The target is a STAS/SEC14 domain-containing protein from Reichenbachiella.

Target sequence: MKTIHEAEDAVLEFDDVQSILVFTWKGVVSEASVTKVLTLAAKAAYMTESIHWLIDRRQLEAYDAGARIWVKTNFLNKVGKELIQKTDKIGAVMAHDPMAQVSSNVLIDLLIEQNKQIKFQEFDSPIPASNWLSGQTEEAPTPKKRRFF

Starting minibinder sequence: MKKLEKAKLKKVGDKIEVTIIIKEDGKEYVRVYEFDSDGSNPKLVKAENSSPNVPESIEKLLFKMANVAFDRYLFGFEDRAQKQLQEAYARL

In silico complex, binder last:
């Protein structure tokens, strides 16, 4: 696994053996971090036929408005087009904040609209997600609310 | 019970207004936020409550809901917004 980018609000790693892009979002994620990370992800996946995403959202609070706009205007049918078309599975770890999870899922819905072959699942923790993305499990746990009150 | 009564958007001139109405534990909270057309510069333009003491957690929640609703509108998924927000709200 290689670290491609590391900042306070965003980490991008790549497992080139399993073809898994690993995104870690923390706090309020800036437009600069989203732009940098997603551009680097598209470049890192350039040499692959198929790719998977692991999205760790446990510490996500929000994306800046500029980040969300940039994804629509610059990533989808542009910088990220080939990456999205190559995407097979997206495994997302549940955000601790349910509102942050819905916000993140808006962006995932955009990816799925552009490539309806994408398989999407949510997980309570990173290990089950990684196992599902690498094909070590047939069925990943369906994400459930883990709040006990 | 936590109920999202309304998550609605309308154009007002060059701006987008987002109305969020929730009911929580018998109390009703109404917020209207105004966004630039690109989602920037949100500001609260209306606040109504059924009781005078509003927790900061509720203020933060309502604002987060408004941002999510706006994103769903901006990206053409507004028909999914209320259901997804209600499901997330119920899990808080």
């Amino acid at each position: 696994m290689k670290t491609i980018h590391e900042a306070e609000d965003a980490v991008l790693e790549f497992d080139d053996v399993q073809s898994i892009l690993v995104f870690t979002w923390k706090g309020v994620v800036s437009e600069a971090s989203v732009t940098k990370v997603l551009t680097l992800a598209a470049k890192a996946a350039y040499m692959t036929e198929s790719i998977h995403w692991l999205i760790d959202r446990r510490q996500l609070e929000a994306y800046d408005a500029g980040a969300r706009i940039w994804v629509k205007t610059n990533f989808l049918n542009k910088v990220g087009k080939e990456l999205i078309q190559k995407t097979d599975k997206i495994g997302a770890v549940m955000a601790h904040d349910p509102m942050a999870q819905v916000s993140s899922n808006v962006l995932i819905d955009l990816l799925i609209e552009q490539n309806k072959q994408i398989k999407f699942q949510e997980f309570d923790s990173p290990i089950p997600a990684s196992n599902w993305l690498s094909g070590q499990t047939e069925e990943a746990p369906t994400p459930k609310k883990r709040r006990f009150f | 019970m936590k109920k999202l009564e309304k998550a609605k958007l309308k154009k007002v001139g060059d701006k987008i207004e987002v109305t969020i109405i929730i009911k929580e534990d018998g109390k009703e909270y109404v917020r209207v936020y105004e966004f630039d057309s690109d989602g920037s510069n949100p500001k609260l333009v209306k606040a109504e409550n059924s009781s005078p003491n509003v927790p900061e957690s509720i203020e933060k929640l309502l604002f987060k809901m408004a941002n999510v609703a706006f994103d769903r509108y901006l990206f053409g998924f507004e028909d999914r917004a209320q259901k997804q927000l209600q499901e997330a709200y119920a899990r808080l």

All structures and binding effects here are computed rather than measured, so they may be mistaken.

Were the binder to carry Phe75Tyr/Ala88Leu, how would it fare against the target relative to the starting design?

Prediction: Likely worse. The mutations add a hydroxyl in the binder's first helix and bulk in its second. Neither this mutant nor the starting design can be placed reliably on the target, so contacts offer no explanation. The starting design remains the parent, the best design so far, on which each mutant is built.

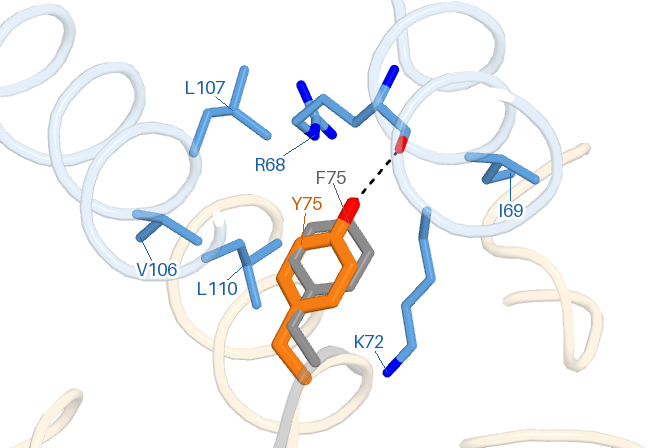
Phe75Tyr, with the old side chain in gray, the new one in orange, and target Arg68, Ile69, Lys72, Val106, Leu107 and Leu110 in blue. Dashes in these pictures mark polar contacts in a single prediction; the text counts only contacts that most of the models share.

Would Asp71Gln/Phe75Glu be a gain or a loss for binding to the target?

Prediction: A loss. The binder's first helix gives up one negative charge and acquires another in place of an aromatic ring. The binding geometry is still too uncertain to say why this hurts, and both mutations are dropped.

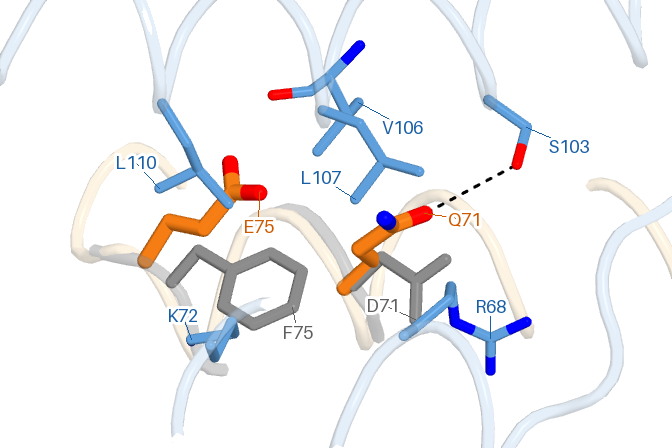
Asp71Gln/Phe75Glu, with target Arg68, Lys72, Ser103, Val106, Leu107 and Leu110.

Judge the Phe75Ile/Leu92Gln mutant: does binding drop?

Prediction: No, it holds steady. This mutant does settle into a defined position, with binder Ile75 against target Leu110 and binder Gln92 hydrogen-bonded to target Asp97. These plausible contacts bring no clear advantage, so the parent stays.

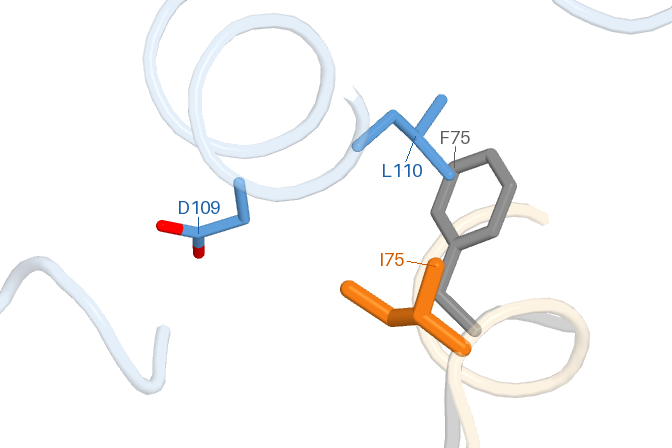
Phe75Ile near target Asp109 and Leu110, with the old binder overlaid on the new pose.

Does the Gln84Val/Leu92Val mutant still hold onto the target as well as the parent?

Prediction: Yes, and even better. Where the parent had no dependable placement, the mutant rests Val84, in its second helix, on target Val102, and its terminal Val92 on target Pro98. Small nonpolar side chains plausibly suit this nonpolar stretch of target helix, though neither mutation can be credited alone. This becomes the parent.

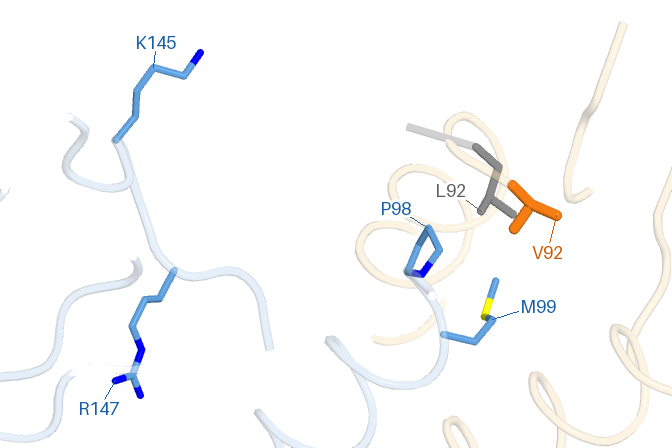
Leu92Val, with target Pro98, Met99, Lys145 and Arg147.

How would a binder carrying Met65Tyr/Asp79Val/Val84Met fare relative to this parent?

Prediction: Likely far worse. In the parent, Met65 meets target Met99 and Val84 meets target Val102, while Asp79 has no lasting partner. The mutant no longer docks convincingly. Larger side chains at 65 and 84 may crowd the interface, but the three effects cannot be separated. None of the mutations is kept.

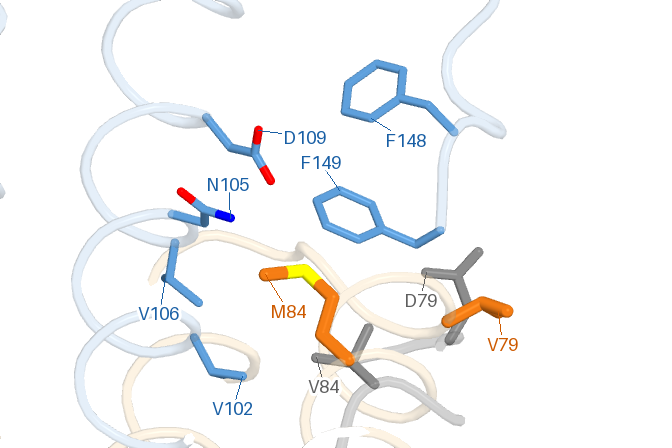
Asp79Val/Val84Met, with target Val102, Asn105, Val106, Asp109, Phe148 and Phe149.

Would Leu74Asp be a gain or a loss for binding?

Prediction: A large gain. Leu74, in the binder's first helix, makes only a backbone hydrogen bond to target Lys72. Aspartate keeps that bond, lies against the lysine and forms a salt bridge with it. As the only mutation, it earns the credit, probably by offering the positive lysine an opposite charge. Asp74 is carried forward.

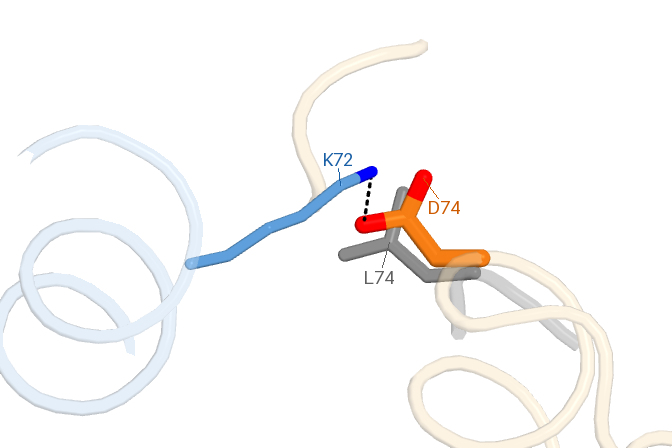
Leu74Asp beside target Lys72.

Consider Ser40Arg/Ser50Pro/Arg72Leu: does binding to the target drop?

Prediction: Yes, it drops sharply. The parent's Arg72 lies on target Val106 and forms a salt bridge with target Asp109. In the binder's loops, Ser40 grazes target Ile69 and Ser50 makes no consistent contact. The mutant loses its well-defined placement, and with three simultaneous changes the cause is unclear. The parent stands.

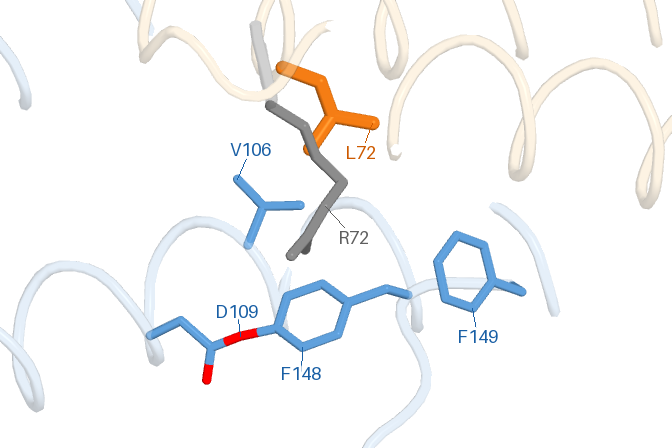
Arg72Leu, with target Val106, Asp109, Phe148 and Phe149.

With Ser40Arg/Val68Ile, does the binder hold on as well as before?

Prediction: Yes, and better still. Where serine only brushed target Ile69, Arg40 leans on it and makes a salt bridge to target Glu31. In the binder's first helix, Ile68 keeps valine's contacts with target Val102 and Ser103 and also reaches Met99.

Elsewhere, binder Arg72 trades its bridge to target Asp109 for contact with target Phe149, and binder Ala88 leaves target Val102. The reach of the two longer side chains seems to outweigh these losses, though their shares are unknown. Both mutations join the parent.

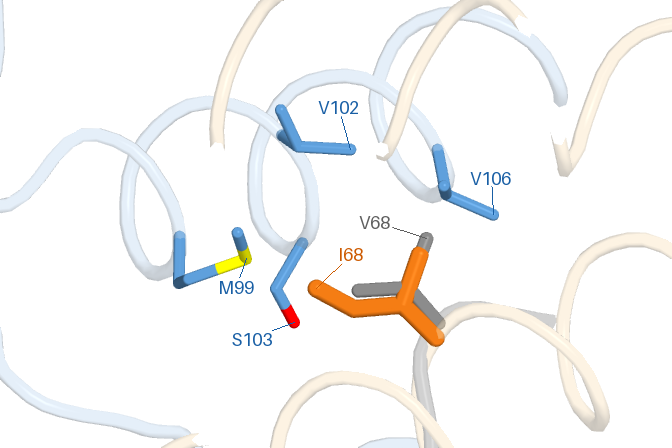
Val68Ile, with target Met99, Val102, Ser103 and Val106.

Were this parent to carry Arg72Leu alone, how would it fare?

Prediction: Likely far worse. The arginine rests against target Phe149, whereas leucine only skims target Val106. Binder Asn67 also loses its packing against target Arg68, as does binder Phe77 against target Asp109. In this setting the swap appears to disturb the neighboring fit, and it is not adopted.

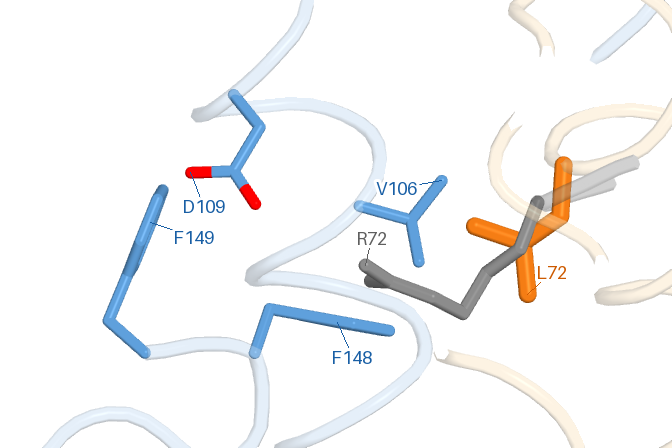
Arg72Leu as a single mutation, with target Val106, Asp109, Phe148 and Phe149.

Would Glu28Arg/Ser50Pro/Arg72Tyr be a gain or a loss?

Prediction: Neither one. Binder positions 28, in a strand, and 50 have no stable target contact before or after. Tyr72 sits on target Val102 and Val106 instead of Phe149, and binder Arg80 gains a salt bridge to target Asp109. The new contacts may simply offset what arginine supplied. The parent is unchanged.

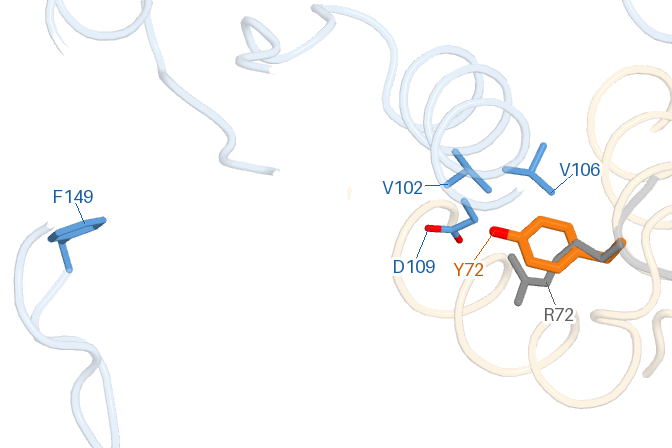
Arg72Tyr, with target Val102, Val106, Asp109 and Phe149.

Judge the Leu9Ala/Ser50Pro mutant: does binding fall?

Prediction: No, it stays about level. One mutation trims a side chain in the binder's first strand, and the other puts a rigid proline in a loop. Neither site engages the target in either form, which fits the outcome. The mutant is set aside.

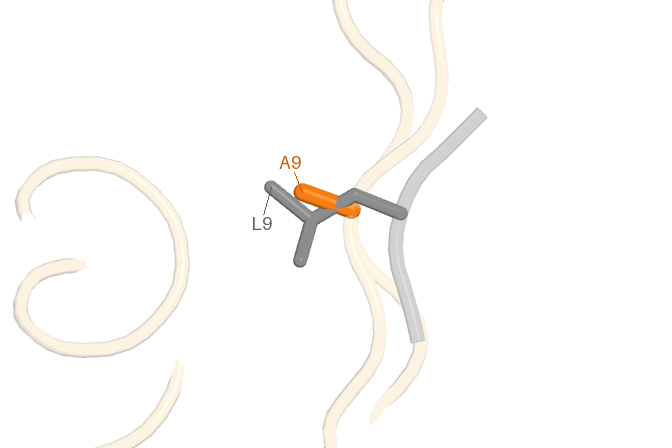
Leu9Ala, with no target residue close enough to draw.

Does the Phe77Asp mutant grip the target as well as the parent does?

Prediction: No, it holds on less well. Phe77, in the binder's second helix, lies across target Val106, Asp109 and Glu113, and aspartate keeps none of these contacts. It lacks the ring's broad surface and is probably repelled by the two acidic residues.

Binder Asp71 and Arg72 gain salt bridges to target Lys72 and Asp109, respectively, but binder Asp71 and Phe75 lose packing against target Arg68 and Leu107. The parent keeps Phe77.

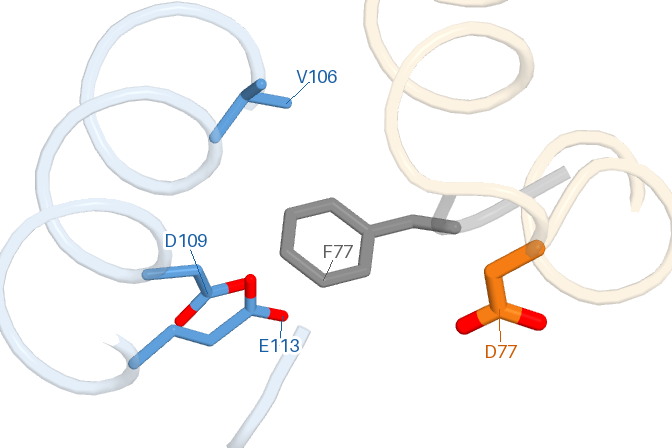
Phe77Asp, with target Val106, Asp109 and Glu113.

How would the binder fare against the target with Gln82Glu/Tyr89Phe?

Prediction: Likely on par with the parent. In the binder's second helix, position 82 has no regular partner either way, and both rings at 89 just graze target Met99. Binder Arg72 switches from target Phe149 back to a salt bridge with target Asp109, apparently an even trade. The parent stays.

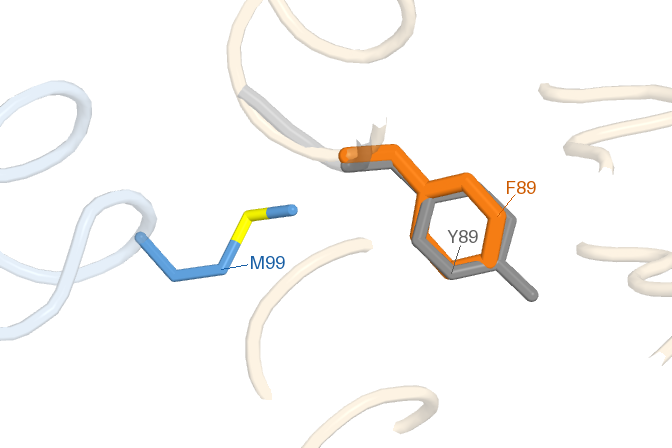
Tyr89Phe beside target Met99.

Would Leu9Ala/Arg72Leu/Tyr89Phe be a gain or a loss for binding?

Prediction: A gain. Binder position 72 gives up target Phe149, and this time leucine settles against target Val106, a natural nonpolar pairing. Binder Arg80 gains a salt bridge to target Asp109, while binder Asn67 loses packing against target Arg68.

Yet Arg72Leu alone was predicted to be far worse in this same parent, and the other two mutations each appeared in neutral mutants. Binder position 9 still has no target partner and 89 still only brushes target Met99, so their contacts do not explain the reversal. The benefit seems to belong to the combination, and all three are carried forward.

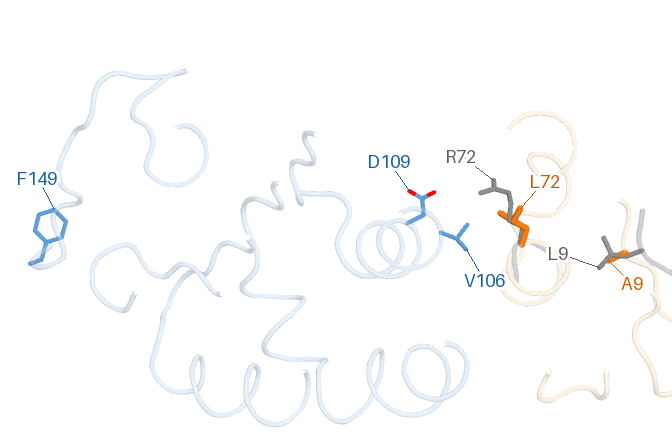
Leu9Ala/Arg72Leu, with target Val106, Asp109 and Phe149.

Take Arg40Leu/Leu61Ser/Phe77Glu: does binding drop?

Prediction: Yes, it drops. Binder Leu40 touches target Ala65 and Ile69 but cannot replace arginine's salt bridge to target Glu31. Ser61, in the binder's first helix, loses leucine's contact with target Met99. Binder Glu77 loses the ring's contacts with target Asp109, Leu110 and Glu113, echoing the earlier aspartate. Any of these could contribute, and none is kept.

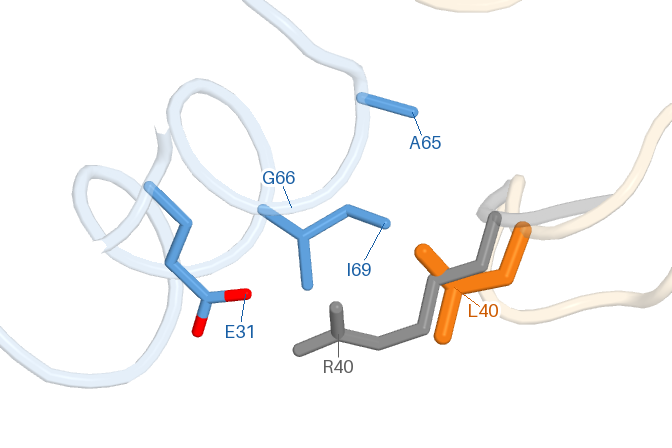
Arg40Leu, with target Glu31, Ala65, Gly66 and Ile69.

Does the Leu85Arg mutant still hold onto the target as well as before?

Prediction: No, its hold weakens. Leu85, in the binder's second helix, lightly touches target Met99, while arginine finds no lasting partner, and binder Ala88 comes away from target Pro98. Binder Arg40, Arg80 and Lys83 do gain contacts with target Gly66, Glu113 and Phe148, respectively, so contacts alone give no clear answer. A charge may be poorly tolerated beside this nonpolar patch. Leu85 stays.

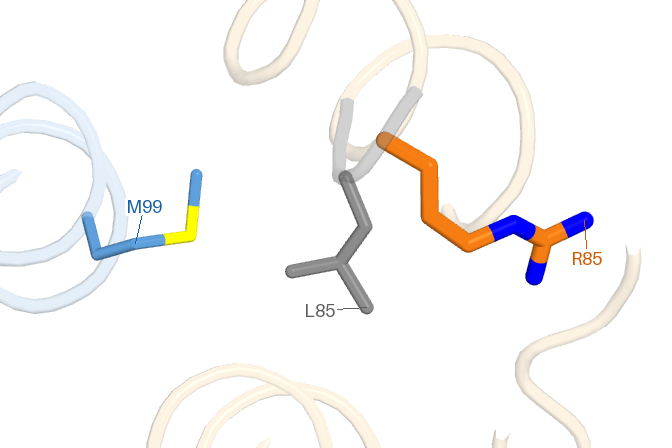
Leu85Arg beside target Met99.

The best design overall carries Leu9Ala/Ser40Arg/Val68Ile/Arg72Leu/Leu74Asp/Gln84Val/Tyr89Phe/Leu92Val. It is predicted to bind far better than the starting design, with a confidently modelled interface.

Final sequence: MKKLEKAKAKKVGDKIEVTIIIKEDGKEYVRVYEFDSDGRNPKLVKAENSSPNVPESIEKLLFKMANIAFDLYDFGFEDRAQKVLQEAFARV

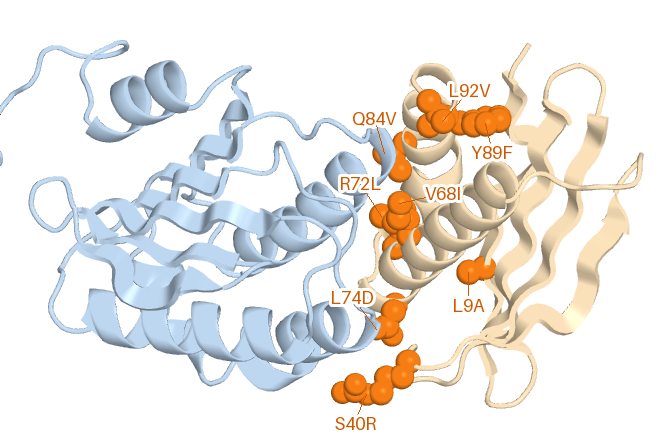
The final complex, with the target in pale blue, the binder in pale orange and side chains that differ from the start as orange spheres.

For this target, the predictions favor two binder helices that lay nonpolar side chains along the target helix running from Pro98 to Glu113. Binder Leu61, Met65, Ile68 and Ala88 gather around target Met99, and binder Ile68 and Val84 cover target Val102. Farther along, binder Leu72 and Phe75 meet target Val106, and the rings of binder Phe75 and Phe77 reach target Leu110.

Around that core, they favor complementary charges. The clearest case is binder Asp74 opposite target Lys72. Binder Arg40 also pairs with target Glu31, binder Lys64 with target Asp97, binder Asp71 with target Arg68, and binder Arg80 with target Asp109.

They disfavor an acidic side chain at binder position 77 and arginine at 85. Extra bulk at 65 and 84, serine at 61 and more polar residues at 75 are also suspect, though each was seen only alongside other mutations. Binder position 72 depends on its company: arginine, tyrosine and leucine can each be accommodated, but leucine is favored only together with Ala9 and Phe89, so avoid introducing it alone.